# Interface chemistry of a helical minibinder against a Leucobacter YdhG-like protein

The starting design is a 75-residue minibinder of four helices that lays its first helix across a YdhG-like domain-containing protein from Leucobacter. All structures and effects on binding described here come from computation, and none has been measured.

Target sequence: MDEVVAYLDRFPAEVRARLEALRAMVRERCPLAVESVSYGLIGYKLGGRPLIYLGGFKNHIGLYATPVGHEAFAAEFAAYKQGKGSVQFPLSEPLPTDLIARVIAHRVEAVSEELPAIGRPATGALAEIGVTRAGQLADYSEKELLALHGVGQKAIRLLREAGVRLRDD

Starting design: DDEDAEAEIFILYDALIQAIDDDDPDEFRNAFDDADEASFDFYSYVLEDILDNGDLSERWESMMEEFLERLERRR

Structure prediction before any mutation:
């Protein structure tokens, strides 16, 4: 059984339906995100970096969008219980889907600007030539990157899986 | 990397707090379903921080201490 299906099967229909709606919203806005179950949550990573997490609980749905993500929506989250980088949506109310869609979009934009997790040697090699953000890689071909000590075929594959565009793309 | 490790700390911390907020020990336990020896220090760090900074009932404190002990025995 798929680990996410097994996770969802633990919950009553009203929790499951909310989680399924949120899953669809994340997939629509970030098709390259990798879905898994971690920490008792449905987690999404883009380029190996944490994007957003969803959780079913007895009386609420949890949404983790990071401290920076929550700061950007502080006024709109004020009506909800919040953690260090998360918010609780009580089951007694419908999900605020328009708000959540904007939060997801904001998180996708922020993570897409980061250099994906490509391993320490490749990350170090890119930093030595001043490349610390994904958009900077549009100035380099695959061949140029492979010429760097520490950048191998695995690093190139990870960049492409994260949706990074190289110059020759 | 270091930013990713910090994000994972906040994710686990908040998941545990959200289970405590709903008084849901089954969901609390499920947060540790993938705990293993390699992640023992990470899980212990988060549990100890919650114990140090949380305003927890005796029941929840006892459960968390028991879980810390179980993690230690798996080393």
């Amino acid at each position: 059984m798929d680990e996410v299906v097994a996770y969802l099967d633990r919950f009553p229909a009203e929790v499951r339906a909310r989680l399924e709606a949120l899953r669809a919203m994340v997939r629509e806005r970030c098709p390259l995100a990798v879905e898994s179950v971690s920490y008792g949550l449905i987690g999404y990573k883009l380029g190996g970096r944490p994007l957003i997490y969803l959780g079913g609980f007895k009386n609420h749905i949890g949404l983790y969008a990071t401290p920076v993500g929550h700061e950007a929506f502080a006024a709109e989250f004020a009506a909800y219980k919040q953690g260090k980088g998360s918010v609780q949506f009580p089951l007694s109310e419908p999900l605020p889907t328009d708000l959540i869609a904007r939060v997801i979009a904001h998180r996708v934009e922020a993570v897409s600007e980061e250099l994906p997790a490509i391993g320490r040697p490749a990350t170090g090699a890119l930093a030595e030539i001043g490349v610390t953000r994904a958009g900077q890689l549009a100035d380099y071909s695959e061949k140029e990157l492979l010429a760097l000590h520490g950048v191998g075929q695995k690093a190139i594959r990870l960049l492409r899986e994260a949706g990074v565009r190289l110059r020759d793309d | 990397d270091d930013e990713d490790a910090e994000a994972e700390i906040f994710i686990l911390y908040d998941a545990l707090i959200q289970a405590i907020d709903d008084d849901d020990p089954d969901e609390f336990r499920n947060a540790f379903d993938d705990a293993d020896e390699a992640s023992f220090d990470f899980y212990s760090y988060v549990l100890e921080d919650i114990l140090d900074n949380g305003d927890l009932s005796e029941r929840w404190e006892s459960m968390m201490e028991e879980f810390l002990e179980r993690l230690e025995r798996r080393r």

Early in helix 1, binder Asp4 and Glu8 form salt bridges with target Arg49 and Lys45. Binder Ile11, Leu12, Ala15 and Ala19 then cover a hydrophobic patch made of target Tyr39, Leu41, Tyr53 and Phe57, while binder Asp14 hydrogen-bonds to the target backbone from Lys84 to Ser86. Helix 2 reaches target Arg10, and helix 3 rests against target Tyr39.

## Helix 2 and the contact face of helix 1

The first step, Asp34→Glu, is predicted to weaken binding greatly. The original aspartate in helix 2 only grazes target Ser38 and Tyr39, and the variant cannot be placed reliably on the target. Such marginal contacts do not explain the loss. The starting design remains the running best.

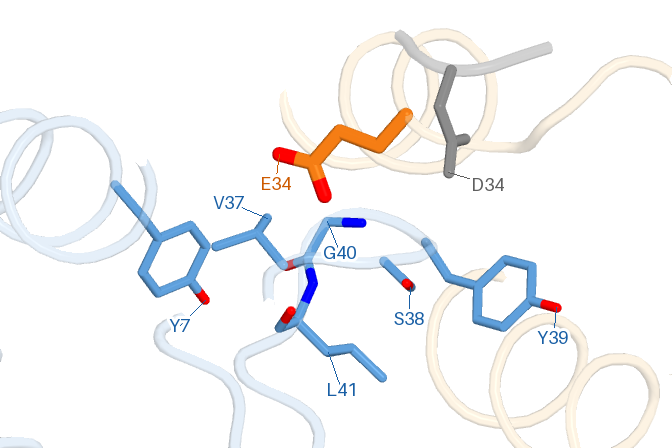
Asp34→Glu, overlaid on the earlier pose near target Ser38 and Tyr39, with the old side chain gray, the new one orange and target residues blue. Here and below, any dashes link polar atoms that lie close in one sampled model; the text counts only contacts that most of the models share.

Glu3→Lys/Leu12→Ile/Ala19→Leu is predicted to strengthen binding and becomes the running best. Binder Glu3 lies near the like-charged target Glu114, whereas the lysine has no lasting partner. Binder Ile12 keeps the contact with target Tyr39, and binder Leu19 offers target Phe57 a larger nonpolar surface. Reduced repulsion and fuller packing may outweigh the hydrogen bonds lost to target Gln88 and Asn59, but the mutations' contributions cannot be separated.

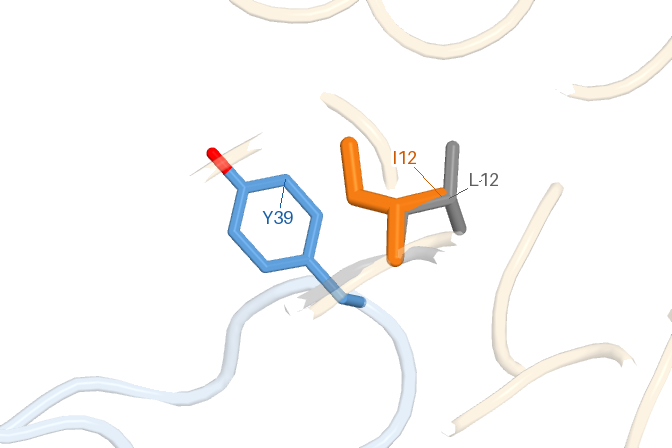
Leu12→Ile beside target Tyr39.

Gln18→Ala, in helix 1, is also predicted to strengthen binding and is carried forward. The glutamine hydrogen-bonds to target His60, Tyr64 and Ser86, while alanine retains only the contact with target Phe57. Those bonds may not repay the cost of stripping water from a polar side chain and confining it in a crowded site.

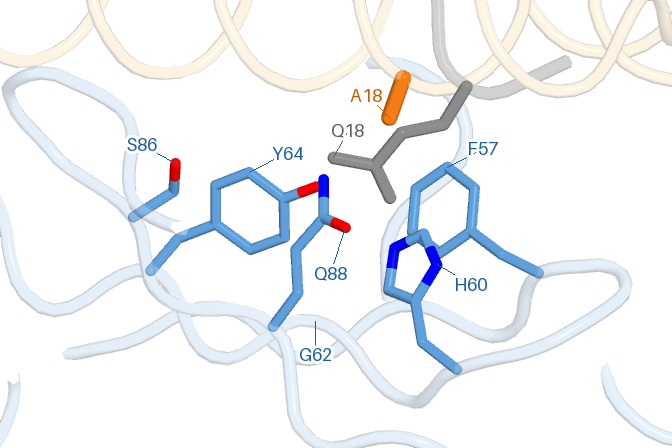
Gln18→Ala among target Phe57, His60, Tyr64, Ser86 and Gln88.

Phe28→Val leaves predicted binding essentially unchanged and is not kept. Neither side chain at this helix 2 position engages the target consistently, which probably accounts for the indifference.

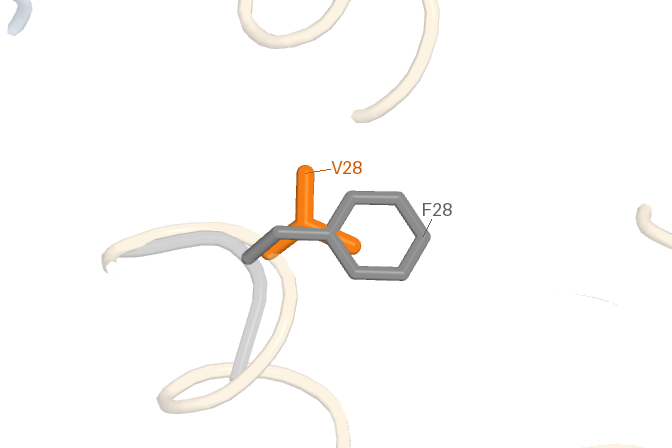
Phe28→Val, with no target residue near enough to be drawn.

Glu27→Met/Gly54→Glu/Met64→His is predicted to weaken binding sharply and is discarded. Binder Met27 replaces a salt bridge to target Arg10 with simple packing, and the backbone hydrogen bond to target Lys58 shifts from binder Asp23 to Asp22. The other mutations, in a loop and in helix 4, have no stable target contacts but could disturb the binder's fold.

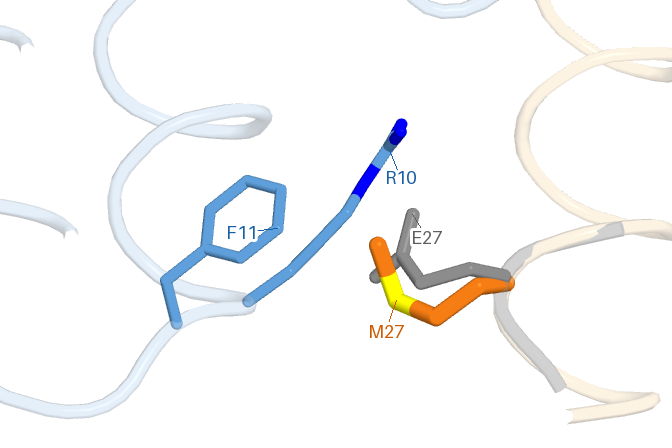
Glu27→Met beside target Arg10 and Phe11.

## The hydrophobic centre and the flank at target Arg10

With Phe10→Tyr/Ile11→Arg/Ile12→Glu, binding is predicted to weaken greatly, so the running best stands. Beforehand, binder Phe10 lies against target Pro67 and Lys84, and the two isoleucines cover target Tyr53, Tyr64 and Tyr39. Afterwards, no dependable binding arrangement emerges. Burying two charges against this aromatic surface is a plausible cause.

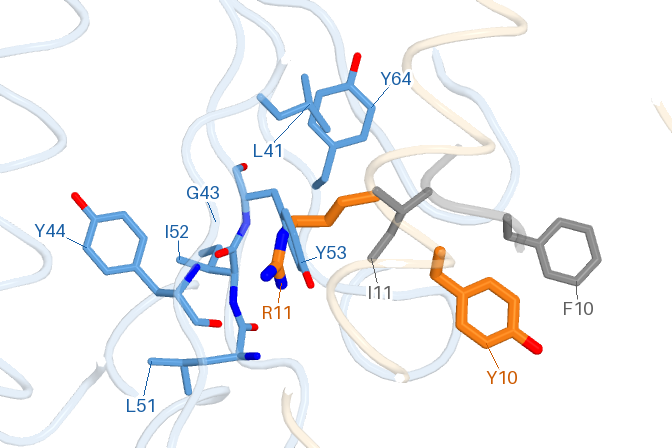
Phe10→Tyr/Ile11→Arg, overlaid on the earlier pose near target Leu41, Tyr53 and Tyr64.

Phe10→Val/Ala31→Val/Asp34→Glu is predicted to strengthen binding, and all three mutations enter the running best. Binder Val10 still meets target Pro67 and Lys84. Binder Val31 settles against target Tyr39, which alanine only brushes, and this added packing may contribute. In this background, both aspartate and glutamate at binder position 34 pair with target Arg10. The penalty for Asp34→Glu in the first step therefore seems to depend on the surrounding sequence.

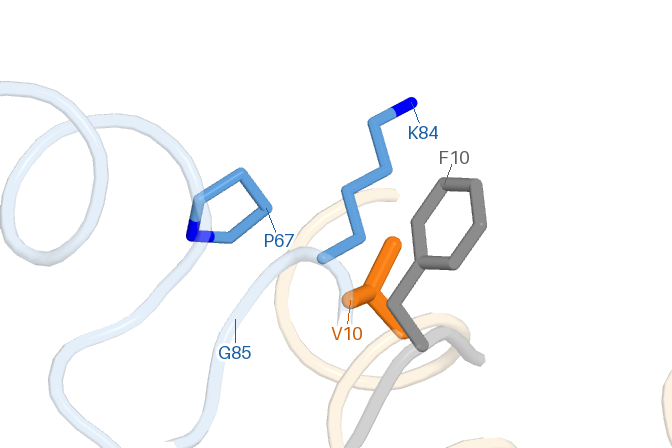
Phe10→Val near target Pro67, Lys84 and Gly85.

Ile11→Val/Glu27→Met/Tyr43→Met is predicted to weaken binding and is set aside. Binder Val11 keeps its contacts with target Tyr53 and Tyr64, but binder Met27 gives up the salt bridge to target Arg10. In helix 3, binder Met43 loses the tyrosine's contact with target Tyr39, although binder Ser39 now reaches that ring. This step alone cannot apportion the loss.

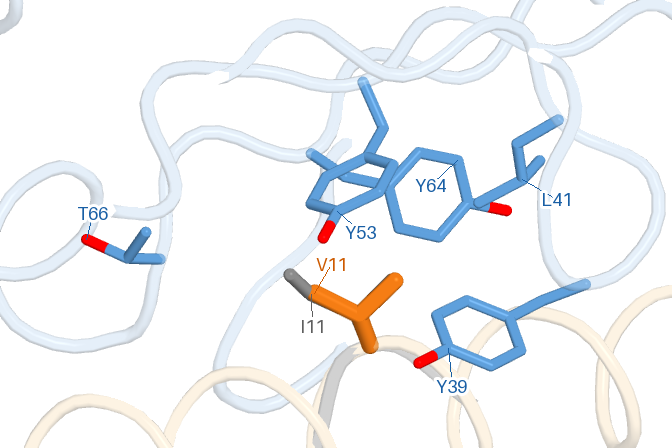
Ile11→Val among target Tyr39, Leu41, Tyr53, Tyr64 and Thr66.

Glu27→Met alone has no appreciable effect on predicted binding and is not adopted. Methionine lies along target Arg10 and Phe11, perhaps compensating for the lost salt bridge. The earlier losses involving this mutation thus more likely arise from its companions or from the combinations, though the background differs in one case.

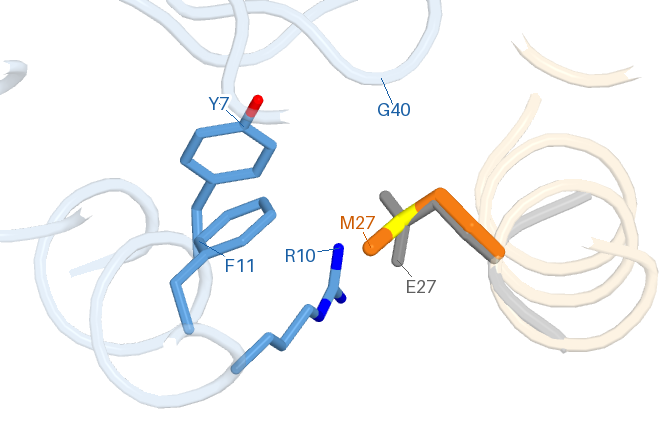
Glu27→Met near target Tyr7, Arg10 and Phe11.

## The surface around target Leu41 and Phe57

Ala18→Glu/Asp21→Gly/Val46→Leu is predicted to weaken binding severely and is dropped. Binder Glu18 restores the hydrogen bonds once made by glutamine, but brings a charge into the same confined site. Binder Gly21 loses the salt bridge to target Lys81 and may loosen helix 1, while binder position 46 stays off the interface. Binder Glu8 also releases target Tyr39. Again, extra hydrogen bonds at position 18 accompany the less favored design.

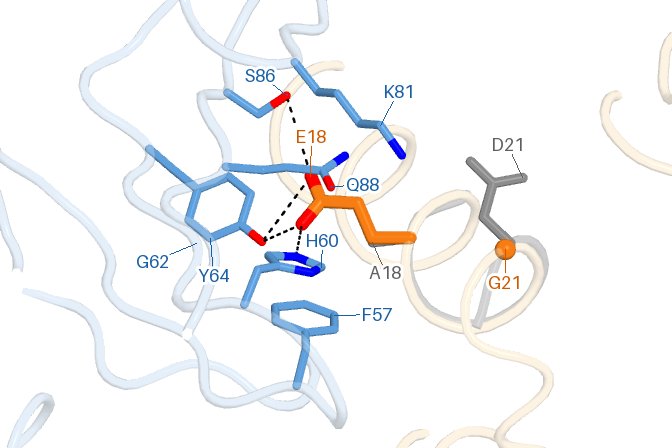
Ala18→Glu/Asp21→Gly near target Phe57, His60, Tyr64, Lys81 and Ser86.

For Ala15→Thr/Asp23→Tyr/Tyr43→Lys, binding is predicted to weaken greatly, and nothing is retained. Binder Ala15 nestles against target Leu41 and Tyr64, whereas threonine meets target Phe57 instead. The loop mutation at position 23 loses a backbone hydrogen bond to target Lys58, and binder Lys43 no longer holds target Tyr39. Binder Glu8 also parts from target Tyr39 and Pro50, suggesting that helix 1 shifts.

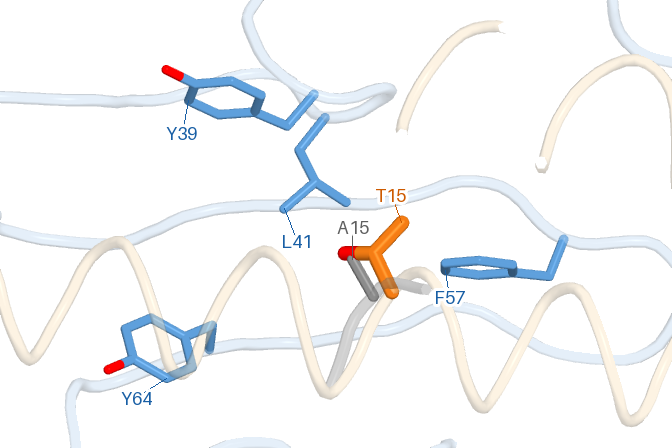
Ala15→Thr among target Tyr39, Leu41, Phe57 and Tyr64.

Ala7→Gly/Ala15→Gly/Asp22→Leu is likewise predicted to weaken binding by a wide margin and is rejected. In the running best, the two alanines touch target Thr66, Leu41 and Tyr64, and the aspartate touches target Lys58. The variant's placement is too uncertain to assign contacts. Two glycines would remove packing surface and make helix 1 more flexible, which may explain the result.

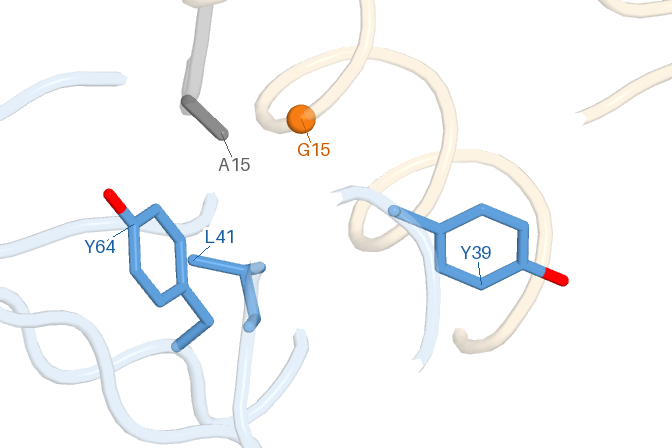
Ala15→Gly, overlaid on the earlier pose near target Tyr39, Leu41 and Tyr64.

Ala15→Ile/Asp23→Gly/Arg59→Glu is predicted to weaken binding, leaving the running best in place. Binder Ile15 keeps target Leu41 but trades target Tyr64 for Phe57. Binder Gly23 preserves the backbone bond to target Lys58, although binder Asp22 loses touch with that lysine. Position 59, in helix 4, has no regular partner before or after. Alanine may simply fit position 15 best, but none of its replacements is tested alone.

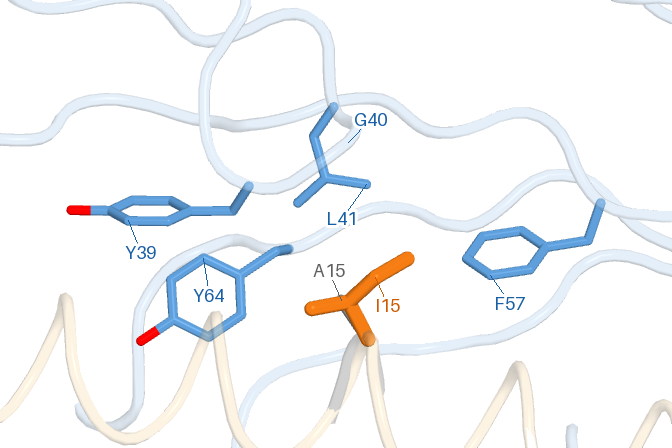
Ala15→Ile among target Tyr39, Leu41, Phe57 and Tyr64.

## The charged rim and the central strands

Asp4→Asn/Glu27→Asp/Ser39→Leu is predicted to weaken binding and is not carried forward. Binder Asn4 stays against target Arg49 and Pro50 but cannot form the salt bridge. The shorter binder Asp27 loses its bridge to target Arg10, and binder Asn30 also disengages from that arginine. Closer contact between binder Leu39 and target Tyr39 apparently fails to offset these losses.

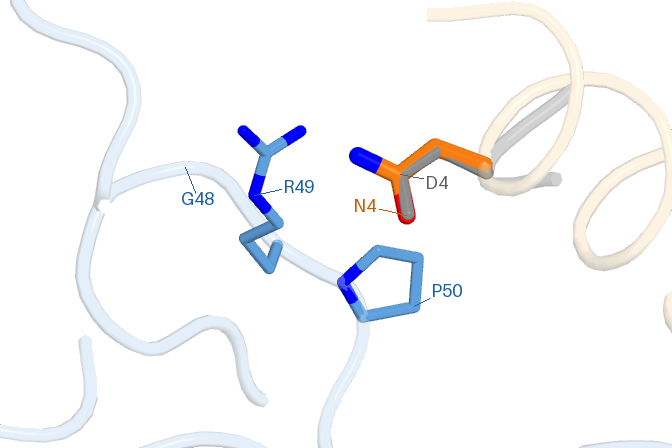
Asp4→Asn beside target Gly48, Arg49 and Pro50.

With Ala18→Leu, binding is predicted to weaken, so alanine stays. Leucine reaches target Gln88 as well as Phe57, but binder Ala15 loses contact with target Tyr64. Since both glutamine and nonpolar leucine fare worse than alanine in single comparisons, bulk seems a better common explanation than polarity.

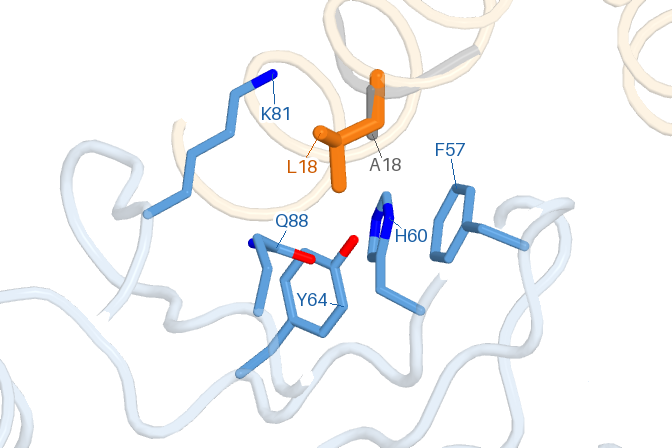
Ala18→Leu near target Phe57, His60, Tyr64 and Gln88.

Ile11→Val alone leaves predicted binding about the same, and isoleucine is retained. Either branched side chain rests on target Tyr53 and Tyr64. Because Glu27→Met is also neutral alone, the loss with Ile11→Val/Glu27→Met/Tyr43→Met points toward binder position 43, unless the mutations are harmful only together.

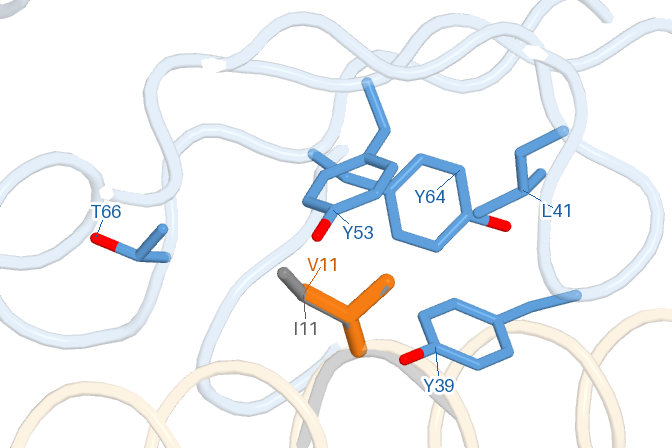
Ile11→Val beside target Tyr53 and Tyr64, with target Tyr39, Leu41 and Thr66 nearby.

## The interface as a whole

The overall best design carries Glu3→Lys/Phe10→Val/Leu12→Ile/Gln18→Ala/Ala19→Leu/Ala31→Val/Asp34→Glu. It is predicted to bind far more strongly than the starting design, and its interface is modelled with confidence.

Final sequence: DDKDAEAEIVIIYDALIALIDDDDPDEFRNVFDEADEASFDFYSYVLEDILDNGDLSERWESMMEEFLERLERRR

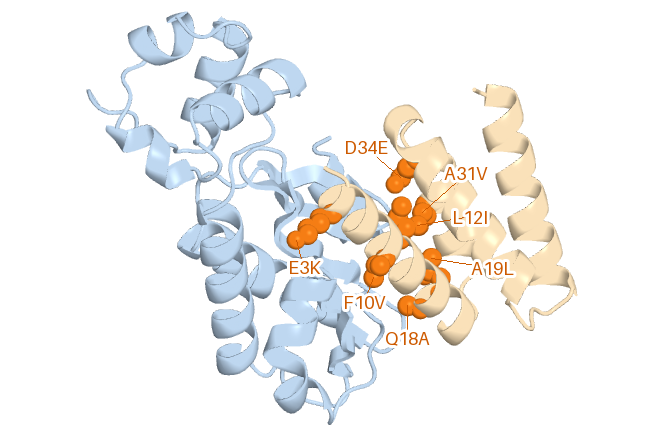
The final complex, with the target pale blue, the binder pale orange and side chains that differ from the start as orange spheres.

Against this target, the predictions favor an intact helix with a nonpolar face of graded size. Branched aliphatic residues at binder positions 11 and 12 cover target Tyr53, Tyr64 and Tyr39, alanines at 15 and 18 allow close approach, and leucine at 19 meets target Phe57. Valine suffices at binder position 10, while binder Val31 and Tyr43 help enclose target Tyr39.

Around this centre, the favored design places binder Asp4, Glu8 and Asp21 opposite target Arg49, Lys45 and Lys81, and binder Asp14 against the target backbone at Lys84 to Ser86. Binder Glu27 and Glu34 share target Arg10, although methionine serves about as well at 27.

The clearest single-position preference is to avoid bulk at binder position 18. With the weaker support of combined mutations, the predictions also disfavor charges at 11 and 12, glycine within helix 1, replacement of binder Ala15 or Tyr43, and an acidic residue at position 3 beside target Glu114.